# Side-chain changes in a nanobody directed at an LSM domain protein

A glycine lies in a strand of the target, an LSM domain protein, with its backbone open to hydrogen bonding. The binder, a 126-residue nanobody, is modelled against this strand and its surroundings. All structures and binding effects described here are computed estimates that only experiments could confirm.

Target sequence: MTYDEVKRFLHKKIIVTDIDGNRIKGIFTNTVSEYDTSSGKEEIELDAGKVFYGIPLDEIKDIIEIK

Starting nanobody: EVQLLESGGGLVQAGDSLRLSCAASGRDPSSYTMGWFRQAPGKEREFVAAIVWRRGITYYADSVKGRFTISRDNAKNTVYLQMNSLKPEDTAIYYCAAAEPPDIDKFTDPSYVDYWGQGTQVTVSS

A model of the two together, with the target as the first chain:
Amino acid sequence: MTYDEVKRFLHKKIIVTDIDGNRIKGIFTNTVSEYDTSSGKEEIELDAGKVFYGIPLDEIKDIIEIK
Amino acid sequence: EVQLLESGGGLVQAGDSLRLSCAASGRDPSSYTMGWFRQAPGKEREFVAAIVWRRGITYYADSVKGRFTISRDNAKNTVYLQMNSLKPEDTAIYYCAAAEPPDIDKFTDPSYVDYWGQGTQVTVSS
Repeated sequence: MTYDEVKRFLHKKIIVTDIDGNRIKGIFTNTVSEYDTSSGKEEIELDAGKVFYGIPLDEIKDIIEIK
Repeated sequence: EVQLLESGGGLVQAGDSLRLSCAASGRDPSSYTMGWFRQAPGKEREFVAAIVWRRGITYYADSVKGRFTISRDNAKNTVYLQMNSLKPEDTAIYYCAAAEPPDIDKFTDPSYVDYWGQGTQVTVSS
């Protein structure tokens, strides 16, 4: 996905479906530029409670908002 | 069939930084999740951070988020843990770990880890 496609989900509770079909649930807390990530790619930050994820945008197939 | 060689532990003061390294040998790590666990005396081994090697997906325990950063070097088959703003409660033996779990988040459970390093002591004094 692109930044323009993901930005509307910022601060929302979401499910990310990655390109392999894995589903990761959490709150979309931040975007991180490619210069600040270990991947060298733009990422989203996802708060899943006990764990925080950094997911490169090109690893994301789809996002849905949940309550 | 995978060997994990850790380095970089030591004694530091609260607020200091330290970088741990874990070199993988025996197999190409490209299909693995690699990461770090830690164990304080009298406590269970707990998840710290992981990276899905091929995809670059990273994840962190809540207690270290914003202070620790995991990264990899493909050319050296090495994972790094940059630990900033260290606290006395970060004192533990830090273990490198590797696995190919069916779900991304299962690596946080030590029972799903396939390979462990020897451990490196990190001690943070107040």

Numbering is sequential along each chain and follows no antibody scheme. Binder T58 pairs backbone to backbone with that glycine, target G54, while binder Y60 and D62 do likewise with target F52 and K50. Nearby, binder R54 and R55 face an acidic patch formed by target D18, D20 and E59. All mutations are in the binder, and each mutant is compared with its parent, the best design up to that point.

## 1. I104L

I104, in CDR3, rests against target N22. Under I104L, the predicted affinity barely moves, and the starting design remains the parent. Leucine keeps the contact and also reaches target I24, but shifting a branch in this hydrophobic side chain apparently matters little.

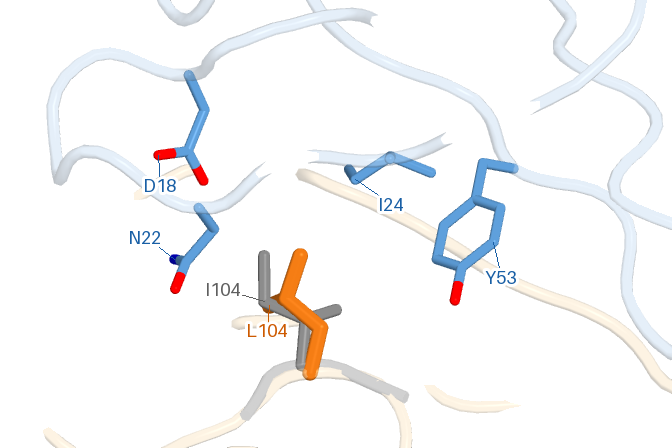
I104L beside target D18, N22, I24 and Y53, with the old side chain in gray, the new one in orange and target residues in blue. Throughout, dashed lines are the polar contacts of just the one model drawn; the text follows the consensus of the predictions, so the two can differ.

## 2. M34V+R55K

M34, in CDR1, has no stable contact with the target, while R55, in CDR2, lies against target D18 and E59 and forms salt bridges with both and with D20. The M34V+R55K variant shows much better predicted binding and becomes the parent.

V34 also stays off the target, and K55 reproduces the arginine's contacts, so the contacts do not explain the gain. Lysine's compact charged tip may fit better among the carboxylates, or valine may act indirectly through the binder's fold.

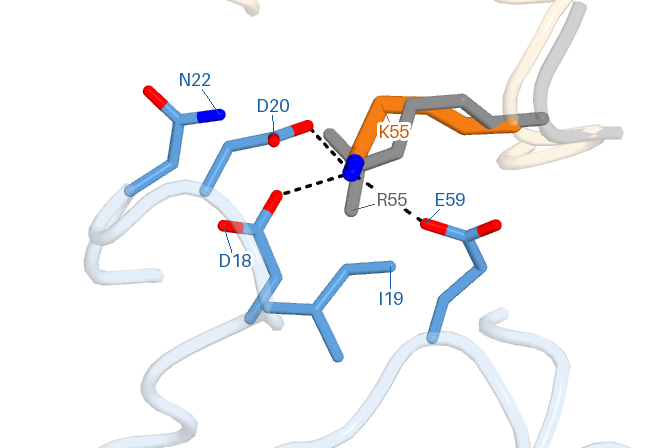
R55K among target D18, I19, D20, N22 and E59.

## 3. G56V+I57V

In CDR2, G56 grazes target S39, E43, G54 and P56, and I57 leans on target I55. Together the mutations are predicted to destabilize the complex severely, and no reliable binding arrangement emerges. A branched residue may crowd the glycine's position while the shorter V57 offers less hydrophobic surface, but their effects cannot be separated.

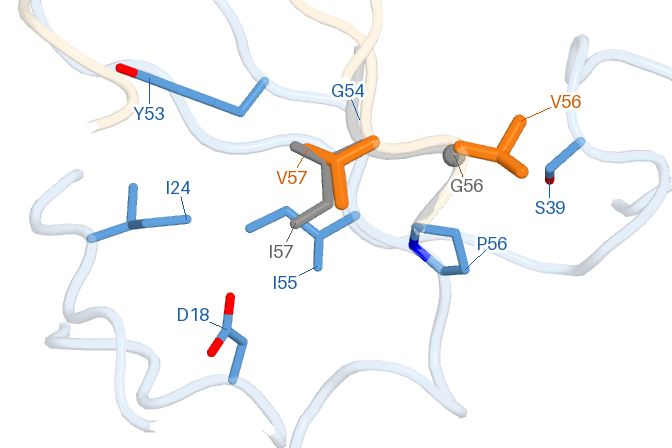
G56V+I57V near target I24, S39, G54, I55 and P56.

## 4. I51P+P102V

I51, in CDR2, makes no lasting target contact, and P102, in CDR3, only brushes target N22. Under I51P+P102V, the computed affinity falls steeply.

Neither new residue engages the target, yet the interface shifts. Binder K55 no longer packs against target E59, which instead hydrogen-bonds to the backbone of binder G56. Binder F47 replaces Y59 against target V51, and binder T69 meets target S38. Adding one proline and removing another could plausibly reshape both loops.

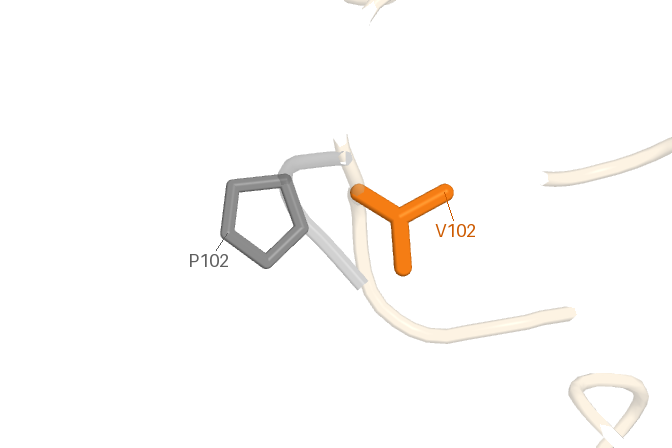
P102V, with the old binder laid onto the new pose and no target residue close enough to be drawn.

## 5. I104L

This mutation now enters the M34V+R55K parent, where I104 still touches target N22. The variant shows essentially unchanged predicted binding and is not retained. Leucine trades N22 for target I24, and binder R54 gains a salt bridge to target D20 that this parent lacks. The two isomers again seem interchangeable.

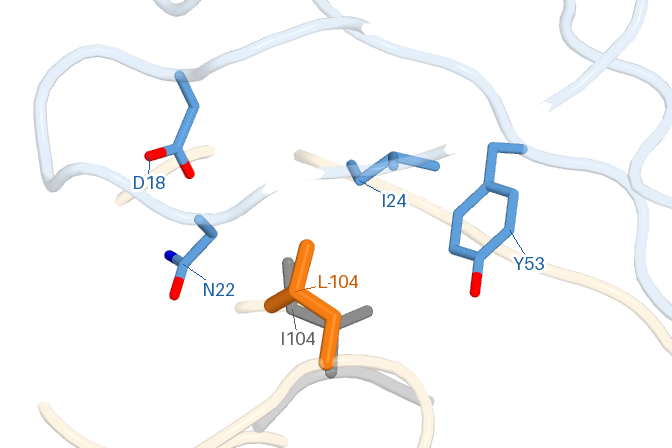
I104L near target D18, N22, I24 and Y53.

## 6. G56Y+Y59H

G56 lightly touches target S39 and its surroundings, while Y59, also in CDR2, lies across target V51 and Y53. The pair strongly destabilizes the modelled complex.

Y56 hydrogen-bonds to target S38 and packs against S38 and S39, whereas H59 retains only target Y53. Binder F47, R54 and I57 pick up target V51, D20 and I24, respectively, but binder K55 loses its salt bridge to target E59. The added contacts may come at the cost of displacing CDR2, although either mutation could be responsible.

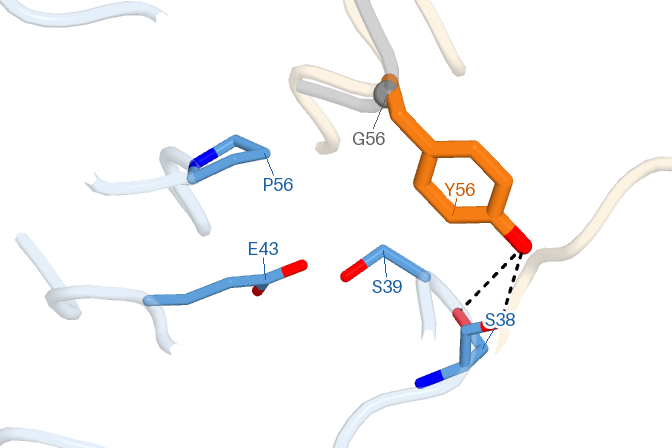
G56Y beside target S38, S39, E43 and P56.

## 7. Y59R

Here the tyrosine covering target V51 and Y53 is replaced on its own. Under Y59R, the expected affinity drops sharply, and the binder cannot be placed with confidence. Arginine's broad, strongly hydrated guanidinium group may suit this largely nonpolar surface poorly, though there are no dependable contacts to test that idea.

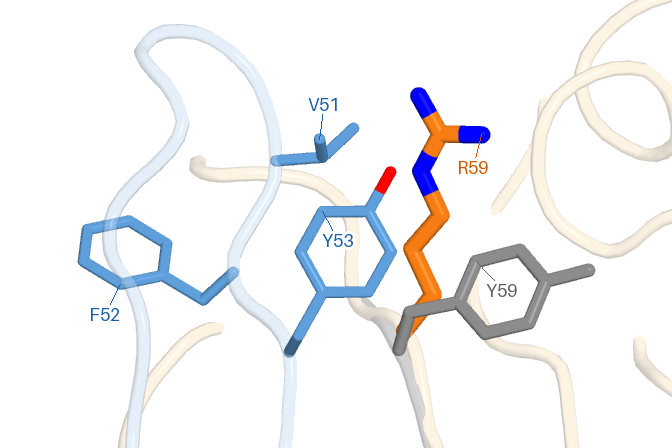
Y59R beside target V51, F52 and Y53.

## 8. G56P+T108A

G56 sits loosely by target S39 and P56, and T108, in CDR3, skims target V51. The G56P+T108A variant shows poorer predicted binding. Proline presses against target S39, alanine remains marginal to V51, and binder F47 gains contact with V51. Since little changes around binder position 108, stiffening of CDR2 is a plausible but unproven cause.

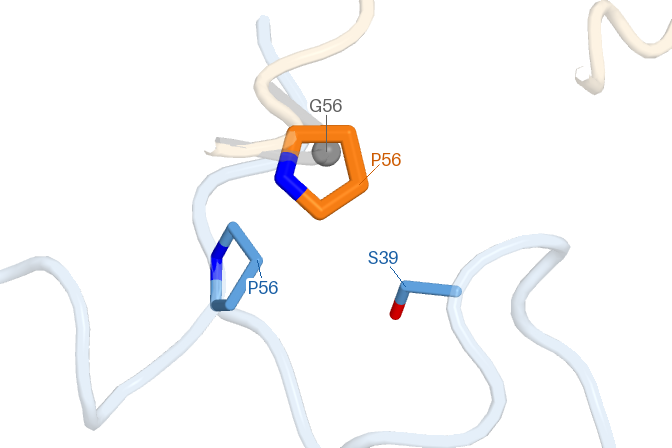
G56P next to target S39 and P56.

## 9. I51V

I51 has no persistent partner on the target. Shortening it to valine leaves the computed stability of the complex about the same, and the parent stands. Valine makes no steady contact either, and it probably preserves the β-branched, hydrophobic support that isoleucine gives the loop.

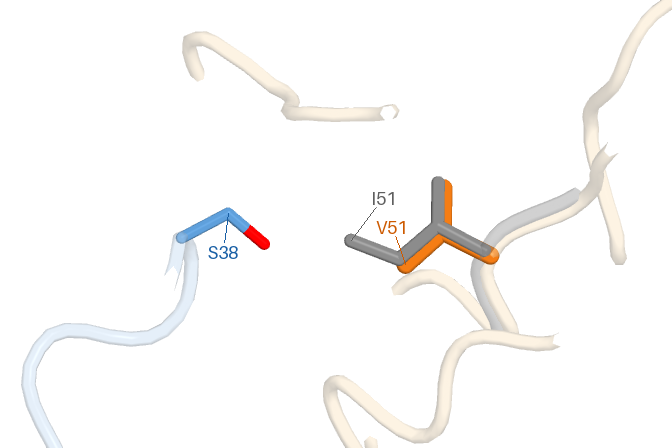
I51V in the vicinity of target S38.

## 10. D28S+K55R

D28, in CDR1, has no regular target contact, whereas K55 bridges target D18, D20 and E59. Under D28S+K55R, the predicted affinity declines markedly. S28 remains unengaged, and the restored arginine only grazes target D18, D20, N22 and E59. The lost salt bridges suggest that lysine fits better, although an indirect effect of D28S cannot be excluded.

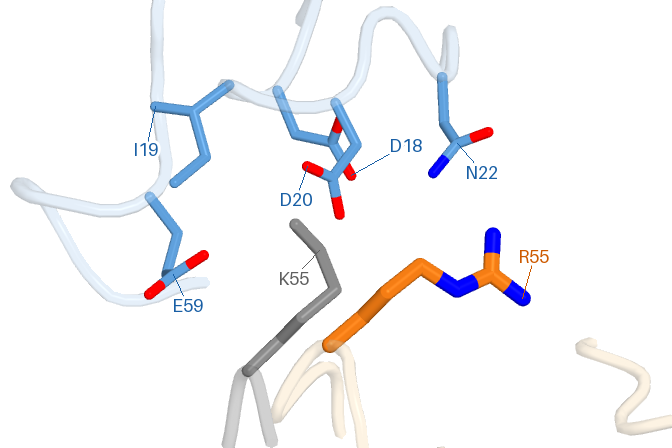
K55R facing target D18, I19, D20, N22 and E59.

## 11. I57E+Y59N

I57 contacts target I55, and Y59 covers target V51 and Y53. The I57E+Y59N variant shows far poorer predicted binding, with no trustworthy model of the complex. Both mutations put polar groups where nonpolar surfaces meet, and glutamate also brings negative charge toward an acidic region. Either could account for the loss.

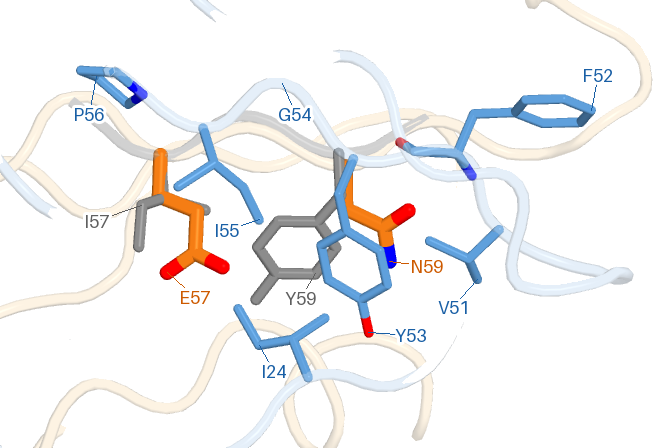
I57E+Y59N, laid onto the earlier design's pose, near target I24, V51, Y53 and I55.

## 12. Y59K

The tyrosine over target V51 and Y53 now becomes lysine. This leaves the modelled complex about as stable as before, so tyrosine is kept.

K59 packs against both residues, presumably through its methylene chain. Binder F47 also reaches target V51, binder T58 adds a hydrogen bond to the backbone of target G54, and binder D105 forms one with target Y53. An aromatic ring thus appears dispensable, and positive charge alone cannot explain the arginine result.

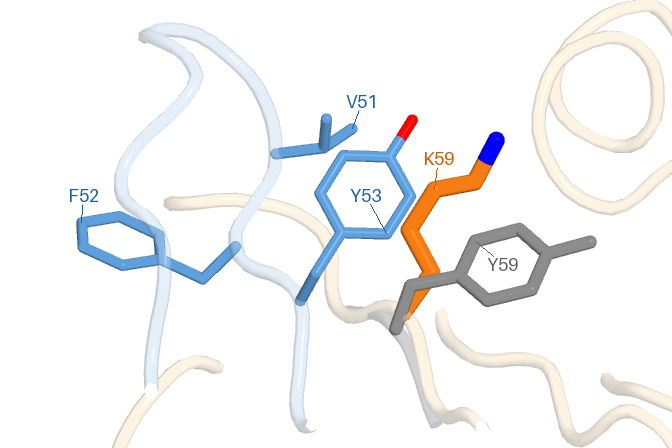
Y59K beside target V51, F52 and Y53.

## 13. G56T

G56, with its faint contacts to target S39, E43, G54 and P56, is now mutated alone. Under G56T, the computed affinity falls heavily, and no credible pose is found. This isolates a cost of replacing the glycine. Together with the valine, tyrosine and proline mutants, it suggests that the loop needs glycine's backbone freedom or lack of bulk.

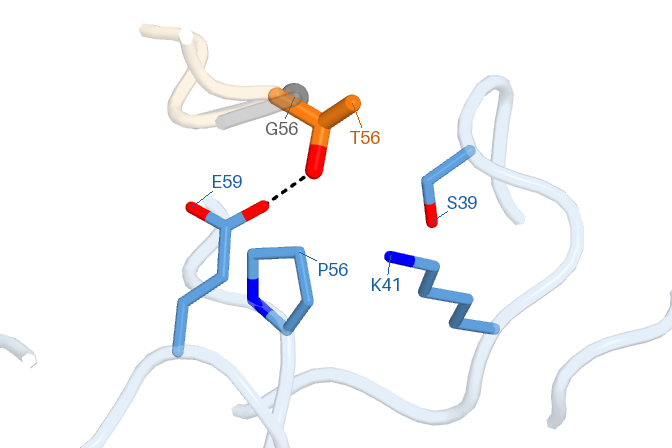
G56T near target S39, K41, P56 and E59.

## 14. T58I

T58, in CDR2, pairs with target G54 through its backbone. The T58I variant shows weaker predicted binding. Isoleucine preserves the pairing and packs against G54, and binder R54 gains the salt bridge to target D20, so no lost contact explains the decline. A purely nonpolar side chain may be ill suited to the polar backbone here.

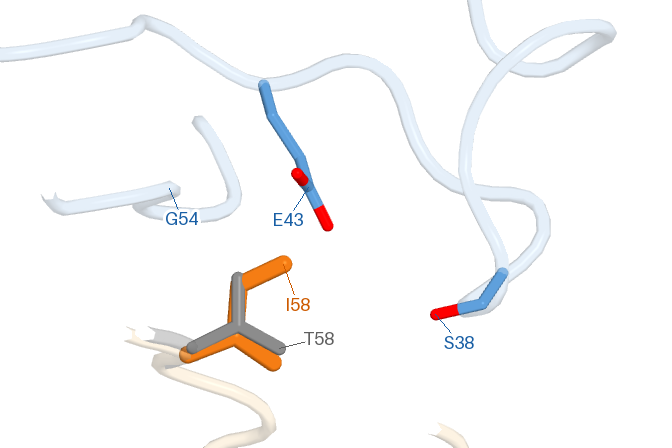
T58I beside target S38, E43 and G54.

## 15. K55R+I104V

K55 engages target D18, D20 and E59, and I104 touches target N22. The double mutation is predicted to destabilize the complex greatly.

Arginine holds target D20 and E59 but loses D18. Valine meets target I24 and Y53 in place of N22, and binder I57 gains contact with target E59. Both returns to arginine thus lose the D18 salt bridge and much predicted affinity. This points to a preference for lysine, though each carries a second mutation and the starting arginine did reach all three carboxylates.

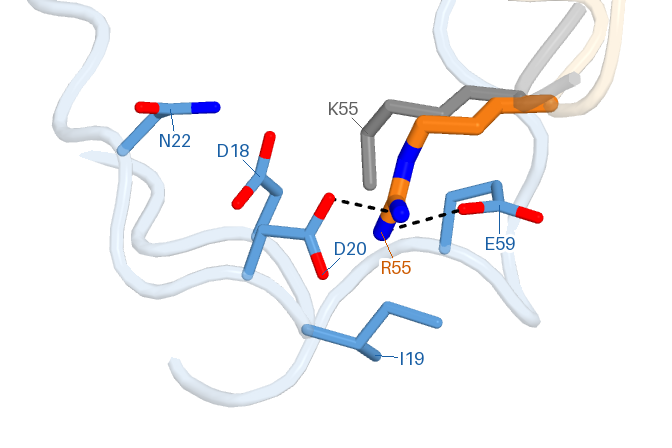
K55R among target D18, I19, D20, N22 and E59.

## 16. I51W+T108S

I51 lacks a steady target contact, and T108 only just reaches target V51. Under I51W+T108S, the expected affinity moves downward. Tryptophan extends to target S38 and S39, serine stays marginal to V51, and binder R54 gains its bridge to target D20. The bulky indole may disturb the base of CDR2, but the serine could also contribute.

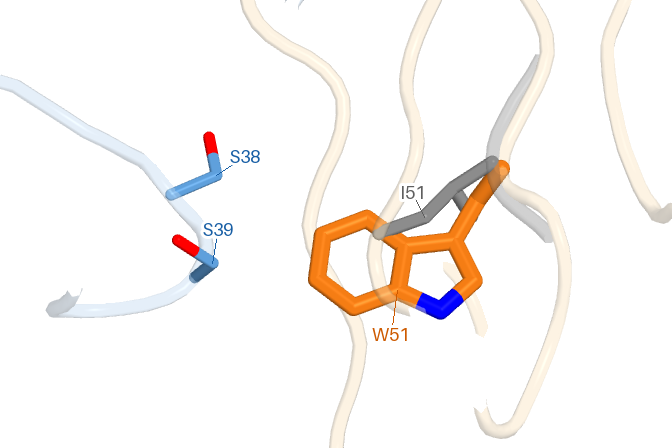
I51W against target S38 and S39.

## 17. T58H

T58 contributes a backbone hydrogen bond to target G54. The T58H variant shows better predicted binding and becomes the parent.

Histidine keeps that pairing, packs against G54 and adds a hydrogen bond to its backbone. Binder I57 gains target I24, while the backbone of binder I70 loses its bond to target S38. Since isoleucine also packs here yet fares worse, the benefit probably comes from a flat, polar ring that can both cover the glycine and bond to it.

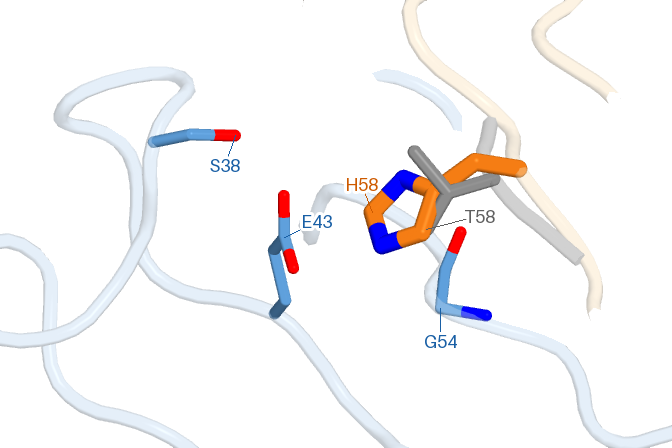
T58H beside target S38, E43 and G54.

## 18. K55Y

In the new parent, K55 still bridges target D18, D20 and E59. Tyrosine is predicted to destabilize the complex severely and yields no dependable pose. A bulky neutral ring cannot form salt bridges, so it would probably leave the clustered carboxylates without a nearby countercharge.

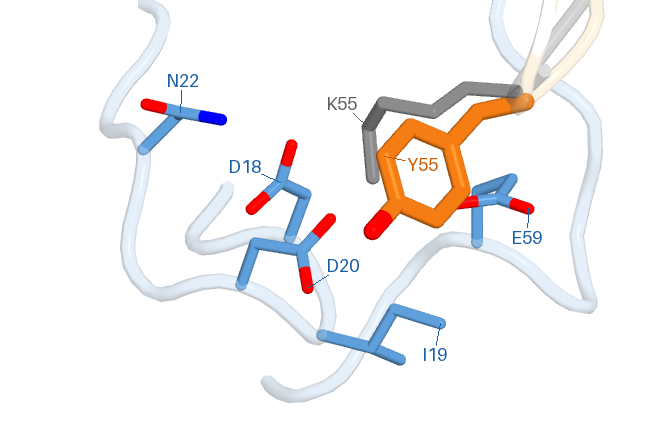
K55Y, laid onto the earlier design's pose, near target D18, I19, D20, N22 and E59.

## The best design and what the target favors

The best design carries M34V+R55K+T58H. It has a confidently modelled interface and is predicted to bind far better than the starting nanobody.

Final sequence: EVQLLESGGGLVQAGDSLRLSCAASGRDPSSYTVGWFRQAPGKEREFVAAIVWRKGIHYYADSVKGRFTISRDNAKNTVYLQMNSLKPEDTAIYYCAAAEPPDIDKFTDPSYVDYWGQGTQVTVSS

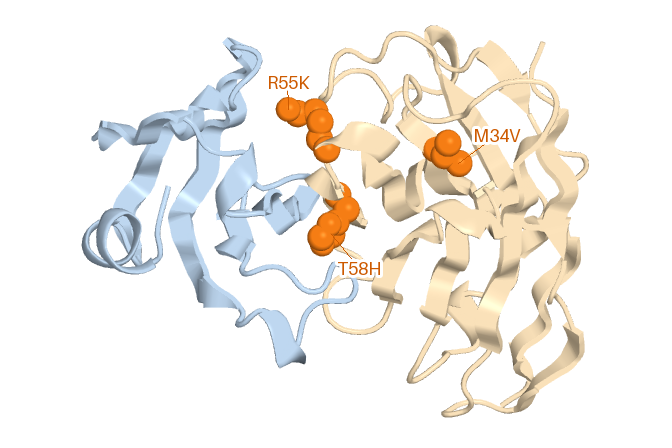
The whole final complex, with the target in pale blue, the binder in pale orange and side chains that differ from the start as orange spheres.

At the acidic patch of target D18, D20 and E59, the predictions favor a positive charge at binder position 55, supported by binder R54. Lysine appears preferable to arginine, although that exchange is never tested alone and the role of binder V34 is unresolved.

Along the strand, binder H58, Y60 and D62 pair with the backbone of target G54, F52 and K50, and position 58 does best with a polar ring. Nonpolar contacts flank this pairing: binder I57 meets target I24 and I55, binder Y59 meets target Y53, binder F47 meets target V51, and binder D62 and K65 lie against target F52. Binder position 59 accepts tyrosine or lysine, position 104 isoleucine or leucine, and position 51 isoleucine or valine.

The predictions argue for keeping binder G56 and against tyrosine at 55, isoleucine at 58 and arginine at 59. On the weaker evidence of paired mutations, they also discourage proline or tryptophan at 51 and shortening or charging I57. Extra contacts alone are a poor guide, since several mutants gain them while losing predicted affinity.